# Shaping a nanobody against a bacterial multidrug transporter

The target is a bacterial protein annotated as a multidrug transporter, and the chain used here may be just one domain of it.

Target sequence: MAKILITGTHGVEDPTKAGLTFIAAKGAKEAGHDVTISLLGDATILMKSAVRDSIVPVGLSPLKEIFQFSVDNKMPIFI

The site is a largely helical stretch from D42 to V56, together with V12 and P15. It mixes nonpolar side chains (I45, A50, V51) with charged ones (D42, K48, D53).

Starting nanobody: QVQLVESGGGLVQAGGSLRLSCAASGFTGPPIFAAWYRQAPGKEREWVAAIITRGGTTRYADSVKGRFTISRDNAKNTVYLQMNSLKPEDTAVYYCNVIAKDGSGNYDDYWGQGTQVTVSA

Computed backbone of the complex, before any changes:
């Protein structure tokens, strides 16, 4: 379908926006697109499992779970 | 050279308390994130608690909420885990994890060697 790059710029300072990066990627992948994720600046901390384990965005799934969706669906994550 | 030294583990009866410490040294800038993990024999390492140094925001695994408290003393560069109302299922090696920027400006994580906590019935 389309090739989509999703860029995240938030980490521990804004857990909800950190989670939204991966939610958008999941939605684009479920819509049948070829999705790549890029993490910039503060968002690069999200490559650390302890950070992902600790983040539960308001009204959303734990970040660990939505990150794992990206991994399970082989969406590349660049930093 | 970054070093993390954990202490405060030991043997305690169920219902008791322990306070774990993780003293950090050698960082060029203040750590921005710290966490405690634990690993029971034959099980995978599991996350217990985290603190974001700026603002002091804390998070806990459901299994320890209300019993454990993570805190930090910035002057001593030390992270604590206060463990109250201990249960035998809390028995594990507890590991401190600290995240800070390295000399290149990238985030890197550091782990202690672990401290044994044993809770007897």
């Amino acid at each position: 379908m389309a090739k989509i790059l999703i860029t995240g710029t938030h980490g521990v300072e804004d857990p909800t926006k950190a989670g939204l990066t991966f939610i958008a990627a999941k939605g684009a992948k479920e819509a049948g697109h070829d999705v790549t994720i890029s993490l910039l600046g503060d968002a690069t901390i999200l490559m650390k499992s302890a950070v992902r384990d600790s983040i539960v965005p308001v009204g959303l799934s734990p970040l660990k779970e939505i990150f794992q969706f990206s991994v399970d669906n082989k969406m590349p994550i660049f930093i | 050279q970054v070093q993390l030294v954990e202490s405060g583990g030991g043997l305690v009866q169920a219902g008791g308390s322990l306070r774990l410490s993780c003293a950090a040294s050698g960082f060029t800038g203040p750590p921005i994130f710290a966490a405690w993990y634990r690993q029971a024999p034959g099980k995978e390492r599991e996350w217990v608690a985290a603190i974001i140094t700026r603002g002091g925001t804390t998070r806990y695994a459901d299994s320890v909420k209300g019993r454990f408290t993570i805190s930090r003393d910035n002057a001593k560069n030390t992270v604590y885990l206060q463990m109250n109302s201990l249960k035998p299922e809390d028995t594990a090696v507890y590991y401190c994890n600290v995240i800070a920027k390295d000399g290149s400006g990238n985030y890197d994580d550091y782990w202690g060697q672990g401290t044994q906590v044993t809770v007897s019935a």

Residues are numbered sequentially along each chain, not by an antibody scheme. Every mutation is in the nanobody, in its framework or its binding loops, CDR1 to CDR3. Each trial is compared with the best design so far, called the working design. All structures and binding effects are computed, and only experiments could confirm them.

## Trial 1: A35→P, N97→K, Y107→R

What happens with proline in CDR1 and two positive charges in CDR3?

Prediction: The variant ranks far worse, with no reliable binding pose. Y107 had rested against target T44 and I45, while A35 and N97 grazed target A50. Charges may suit these surroundings poorly, and proline may distort the backbone.

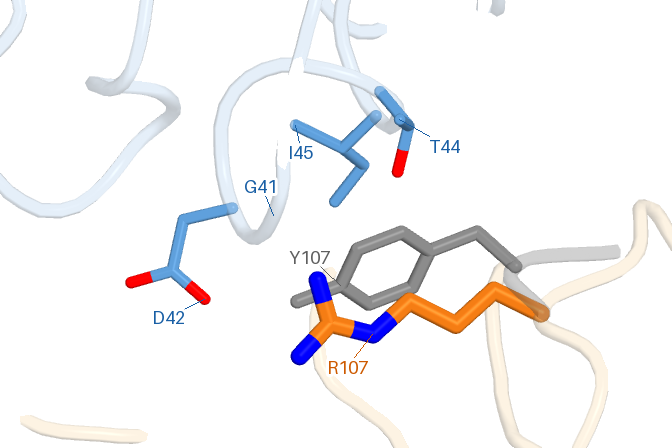
Y107→R laid onto the earlier pose near target D42, T44 and I45, with the old side chain gray, the new one orange and target residues blue. These views use one predicted model apiece and draw its polar contacts as dashes; a bond that most other predictions lack is treated as absent in the text.

## Trial 2: I52→T, Y107→H

How do smaller, more polar residues fare in CDR2 and CDR3?

Prediction: They rank far worse, and the pose becomes uncertain. I52 had covered target V12, and Y107 target T44 and I45. Both replacements offer less nonpolar surface, a plausible cost beside valine and isoleucine.

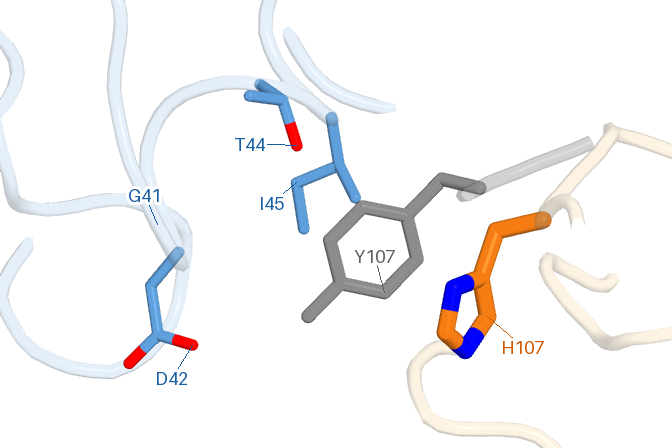
Y107→H beside target D42, T44 and I45.

## Trial 3: I52→V, Y107→W, D108→T

What follows from trimming position 52, enlarging the ring at 107 and removing the charge at 108?

Prediction: The design ranks worse and lacks a dependable pose. Valine keeps the nonpolar character facing target V12, and D108 only brushed target K48. Tryptophan crowding target T44 and I45 is one possible cause.

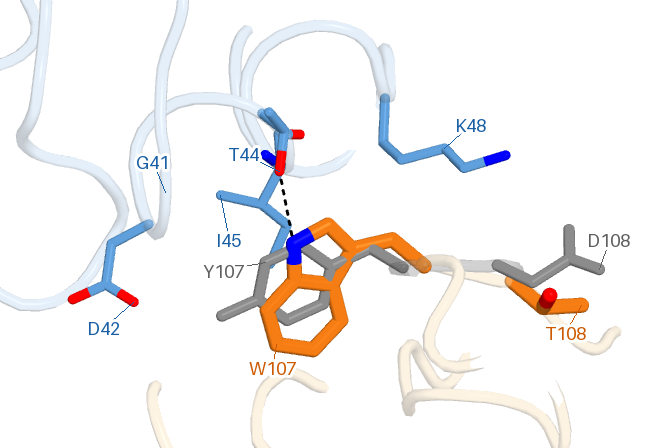
Y107→W and D108→T near target T44, I45 and K48.

## Trial 4: F33→T, A35→I

Can CDR1 shift bulk from position 33 to 35?

Prediction: This ranks far worse, with no trustworthy placement. The F33 ring had spanned target A50, V51 and S54, which threonine is probably too short to do. Isoleucine may also crowd target A50, which A35 just reached.

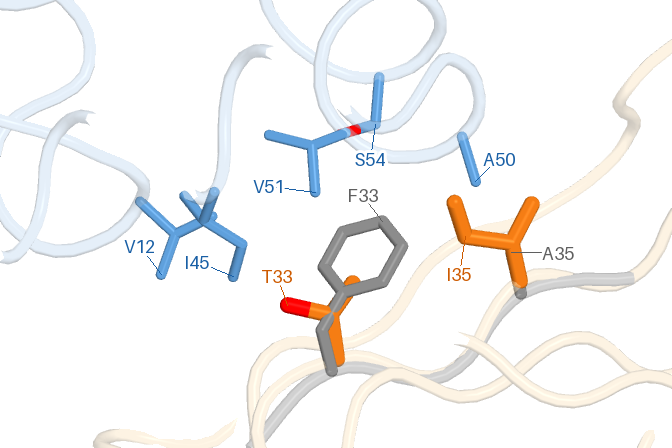
F33→T and A35→I laid onto the earlier pose near target A50, V51 and S54.

## Trial 5: I99→W, Y107→Q

What if CDR3 gains a ring at 99 and loses one at 107?

Prediction: The ranking is far worse and the binding mode unresolved. Both original residues lay against target I45, with I99 also meeting K48. Tryptophan may overfill that space, while glutamine brings a polar amide to a nonpolar patch.

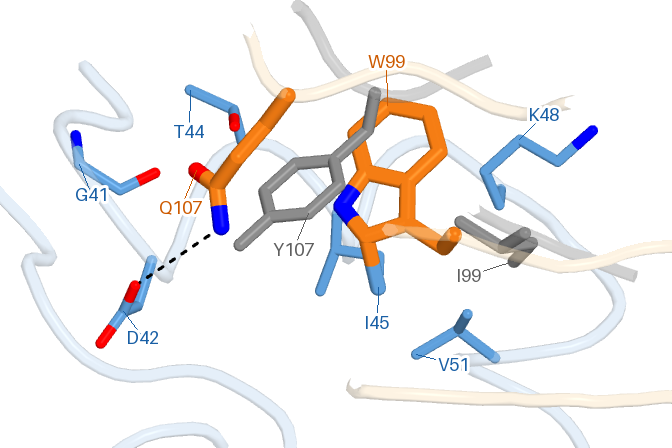
I99→W and Y107→Q around target T44, I45 and K48.

## Trial 6: F33→S, I99→L

How does a small serine in CDR1 combine with an isomer swap in CDR3?

Prediction: The pair ranks far worse, without a convincing pose. Serine presumably leaves target A50, V51 and S54 uncovered. Leucine branches differently against target I45 and K48, but its own effect cannot be separated.

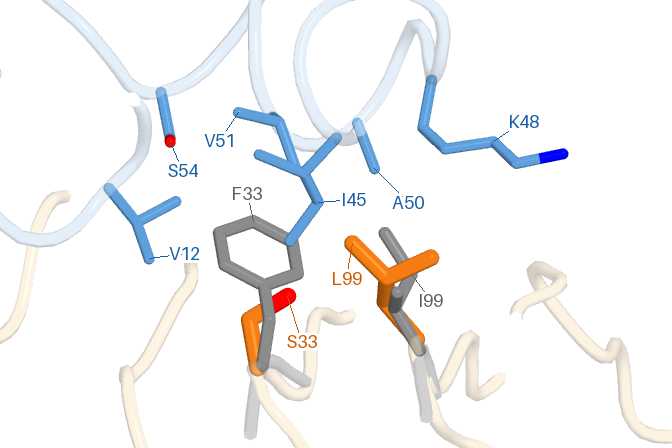
F33→S and I99→L laid onto the earlier pose near target I45, K48, A50, V51 and S54.

## Trial 7: P30→S, D108→N

What comes of replacing a CDR1 proline and neutralizing a CDR3 aspartate?

Prediction: The variant ranks better and becomes the working design. Neither new residue holds a lasting target contact, and the faint touch between position 108 and target K48 fades. Elsewhere, nanobody K101 gains a salt bridge to target D42, so the benefit may come indirectly from how the loops settle.

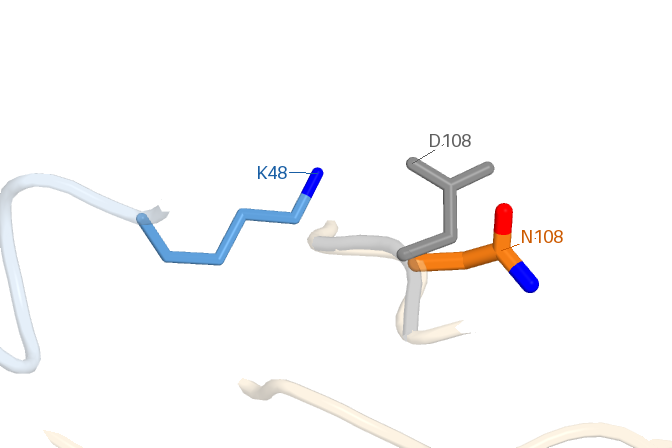
D108→N near target K48.

## Trial 8: I52→L, I99→A

What happens when one isoleucine is reshaped and another shortened?

Prediction: The result ranks far worse, and no clear pose emerges. Alanine likely leaves a gap where I99 met target I45 and K48. Leucine may also fit differently against target V12.

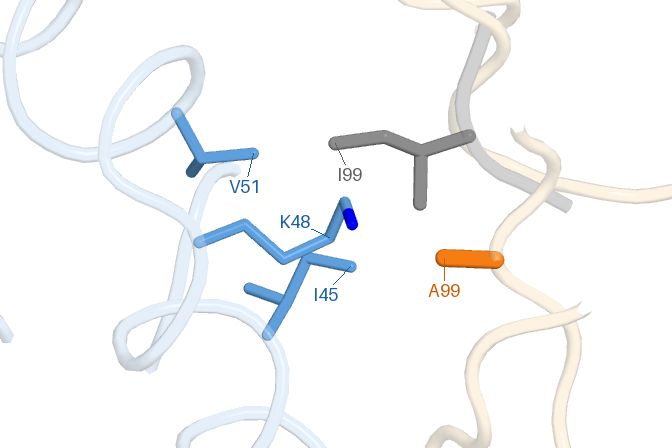
I99→A facing target I45, K48 and V51.

## Trial 9: I52→V, A100→I, Y107→F

How does the design respond to a smaller 52, a larger 100 and a ring without its hydroxyl at 107?

Prediction: It ranks better, and all three mutations carry forward. V52 still meets target V12, while I100 makes no sustained contact. F107 keeps target I45 and a backbone hydrogen bond to K48, trading T44 for D42. Nanobody F33 gains target V12 and Y37 settles against target D53, although I32 loosens from target I45.

No single mutation can be credited, but valine's success in this company suggests that trial 3 suffered from its other changes.

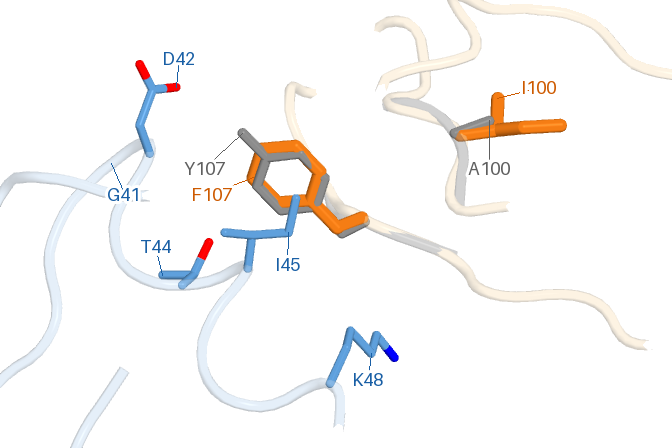
Y107→F and A100→I near target D42, T44, I45 and K48.

## Trial 10: I32→L, V52→M, R59→N, N108→Q

What do four substitutions spread over all three loops do?

Prediction: Together they rank worse. M52 retains target V12, but nanobody F33 loses it, and L32 no longer grazes target I45. N59 hydrogen-bonds to the backbone of target S54, where arginine reached V56, and Q108 drifts from target K48. Nanobody W47 gains a hydrogen bond to target S54 and F107 contacts target T44, apparently without compensating.

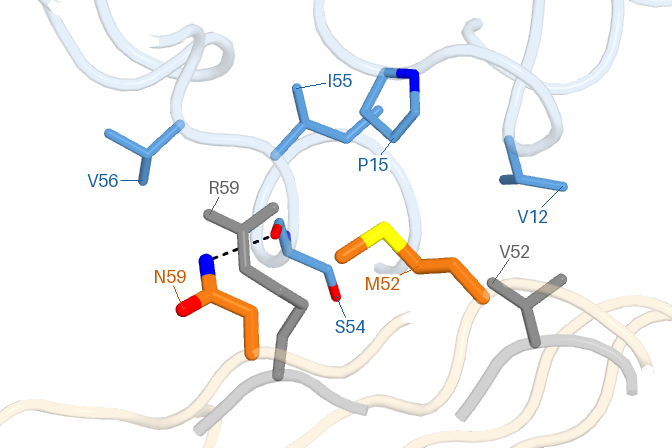
R59→N and V52→M near target V12, S54 and V56.

## Trial 11: N97→R, I99→F, F107→W, D109→N

How does a bulkier, more positive CDR3 fare?

Prediction: It ranks far worse and cannot be placed reliably. Asparagine cannot reproduce the salt bridge from D109 to target K48. Larger rings at 99 and 107 may crowd target I45, and arginine adds bulk beside target A50.

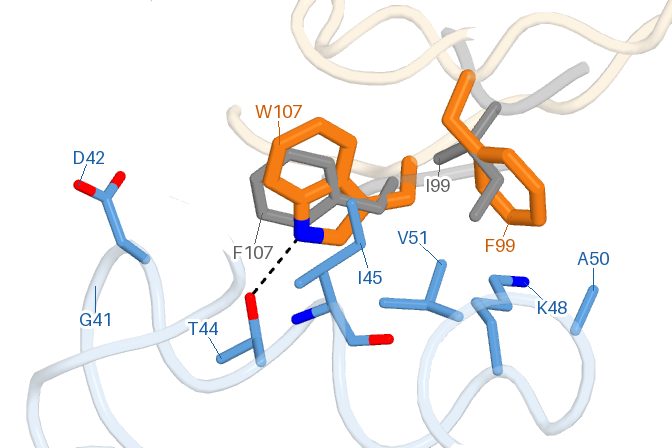
F107→W and I99→F around target D42, I45, K48 and A50.

## Trial 12: A34→T, T53→S, K101→R, G103→L

What results from two small hydroxyl residues in CDR1 and CDR2, with arginine and leucine in CDR3?

Prediction: This set ranks better and becomes the working design. Positions 34, 53 and 103 have no persistent target contact before or after, and R101 only skims target D42, where lysine formed a salt bridge. Nanobody R59 gains target P15 but loses its hydrogen bond to V56, while F33 eases off target S54. These contacts do not explain the improvement.

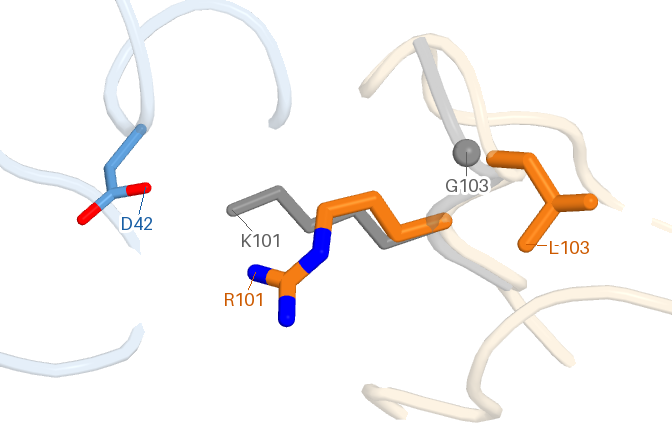
K101→R and G103→L, with target D42.

## Trial 13: R59→Y, F107→M

What if CDR2 gains a ring while CDR3 exchanges one for a flexible chain?

Prediction: The design ranks better, and both mutations are kept. Y59 lies against target S54 and I55, replacing arginine's contact with P15 and its hydrogen bond to the S54 backbone. M107 holds target I45 and restores the backbone hydrogen bond to K48, so a ring is not required there.

Nanobody F33 also gains target S54 and I55, and W47 hydrogen-bonds to target S54. Fuller coverage of this end of the site may explain the gain.

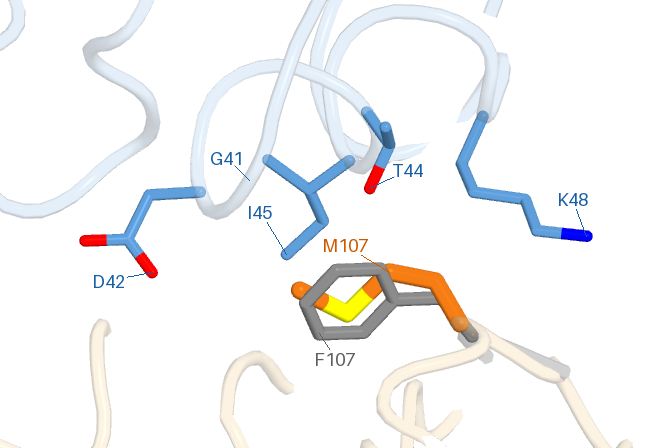
F107→M beside target D42, I45 and K48.

## Trial 14: I32→N, D109→L

What happens when position 32 turns polar and 109 nonpolar?

Prediction: The variant ranks far worse, with its pose in doubt. I32 had leaned on target I45, and D109 had paired with target K48. Both swaps appear to break a chemical match, putting an amide beside isoleucine and a hydrocarbon beside a positive charge.

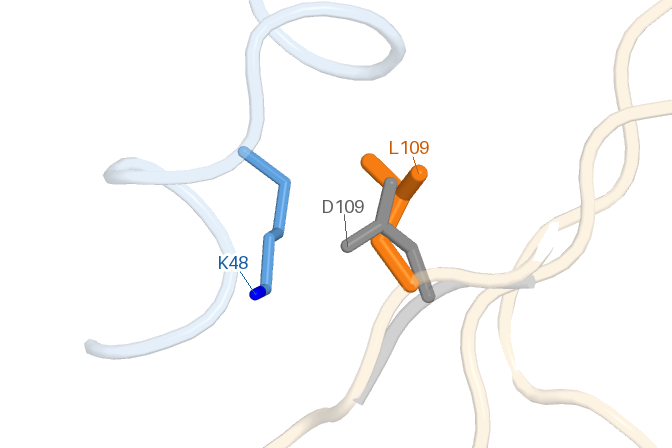
D109→L laid onto the earlier pose near target K48.

## Trial 15: A35→G, V52→N, I99→K, N108→S

How do glycine at 35, polar residues at 52 and 108, and lysine at 99 combine?

Prediction: They rank far worse and yield no settled pose. Lysine replaces a nonpolar contact with target I45 and may repel target K48. Asparagine likely suits target V12 poorly. A35 and N108 made only light contacts, though glycine could loosen the fold.

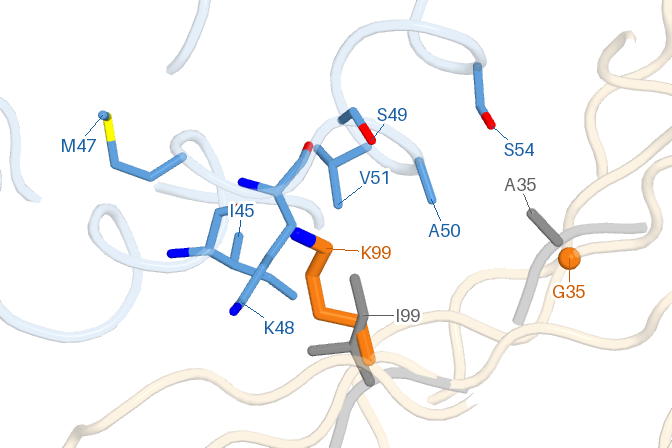
I99→K and A35→G laid onto the earlier pose near target I45, K48, A50 and S54.

## Trial 16: F33→Y, R101→E, D109→G

What follows from adding a hydroxyl at 33, reversing the charge at 101 and removing the side chain at 109?

Prediction: The ranking is far worse, with no credible pose. In the working design, R101 now forms a salt bridge with target D42, as D109 does with target K48, and neither replacement can do so. Tyrosine's hydroxyl may also fit poorly among target V12, V51 and I55, though the charge changes obscure its effect.

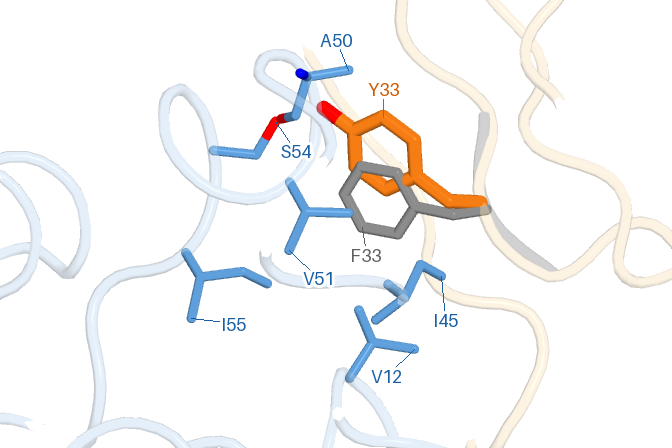
F33→Y laid onto the earlier pose among target V12, A50, V51, S54 and I55.

## Trial 17: I99→R, D109→G

How does CDR3 fare with an added arginine and a glycine in place of aspartate?

Prediction: This ranks far worse, and the placement is unreliable. Both original residues contacted target K48. That lysine loses its acidic partner and gains a positive neighbor, probably an unfavorable combination.

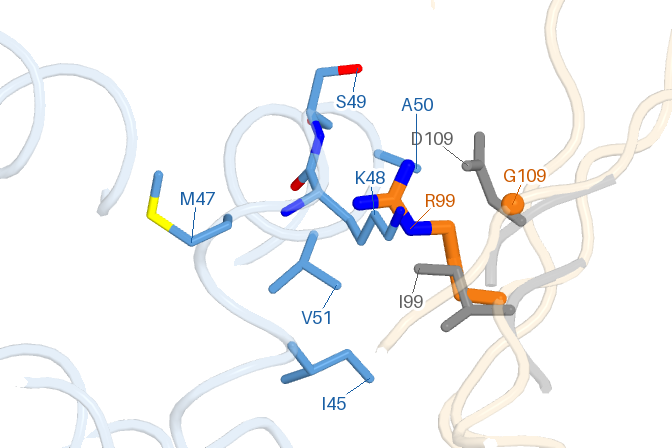
I99→R and D109→G laid onto the earlier pose near target I45 and K48.

## Trial 18: Y59→W, I99→V

What do a larger ring at 59 and a shorter branched residue at 99 achieve?

Prediction: The variant ranks about the same, so the working design stays. W59 keeps target S54 and I55 and adds P15, while V99 preserves the contacts with target I45 and K48. Nanobody N97 moves onto target A50, but F33 loses target I55. Gains and losses may simply balance.

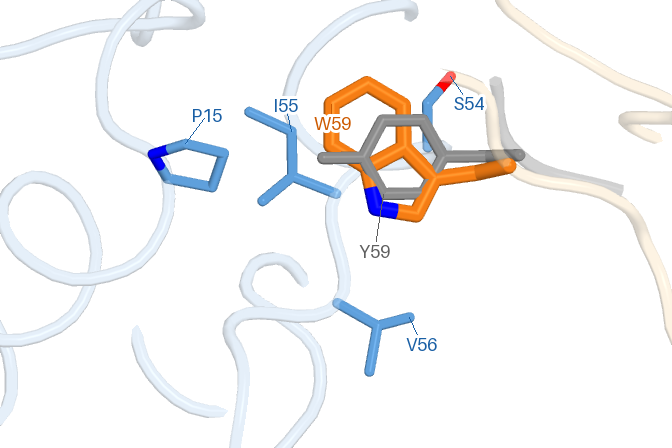
Y59→W beside target P15, S54, I55 and V56.

## The final design

The best design is that of trial 13, which ranks far better than the start and has a confidently predicted interface. It carries P30→S, A34→T, I52→V, T53→S, R59→Y, A100→I, K101→R, G103→L, Y107→M and D108→N.

Final nanobody: QVQLVESGGGLVQAGGSLRLSCAASGFTGSPIFTAWYRQAPGKEREWVAAIVSRGGTTYYADSVKGRFTISRDNAKNTVYLQMNSLKPEDTAVYYCNVIIRDLSGNMNDYWGQGTQVTVSA

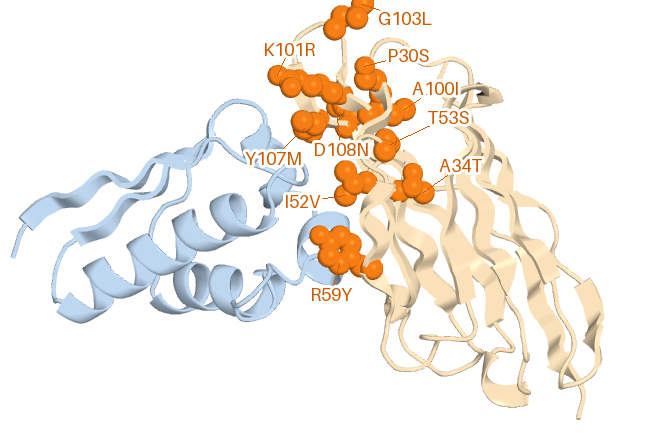
The final complex, with the target pale blue, the nanobody pale orange and side chains that differ from the start as orange spheres.

## What this target wants from a binder

The predictions favor nonpolar side chains of moderate size around target I45: isoleucine at nanobody position 32, isoleucine or valine at 99, and methionine or phenylalanine at 107. Target V12 is well served by a compact, branched residue such as valine at 52.

They also favor aromatic coverage from target A50 to I55. Nanobody F33 spans much of this stretch, with tyrosine or tryptophan at 59 against target S54 and I55. Framework Y37 and W47, never mutated here, add hydrogen bonds to target D53 and S54 respectively. Complementary charges complete the modelled interface, with aspartate at 109 for target K48 and arginine or lysine at 101 for target D42.

Because every trial combines mutations, the cautions are inferences. The predictions argue against replacing F33, A35 or D109, placing polar residues at 32 or 52, putting positive charges at 97, 99 or 107, using large rings or alanine at 99, and using tryptophan at 107.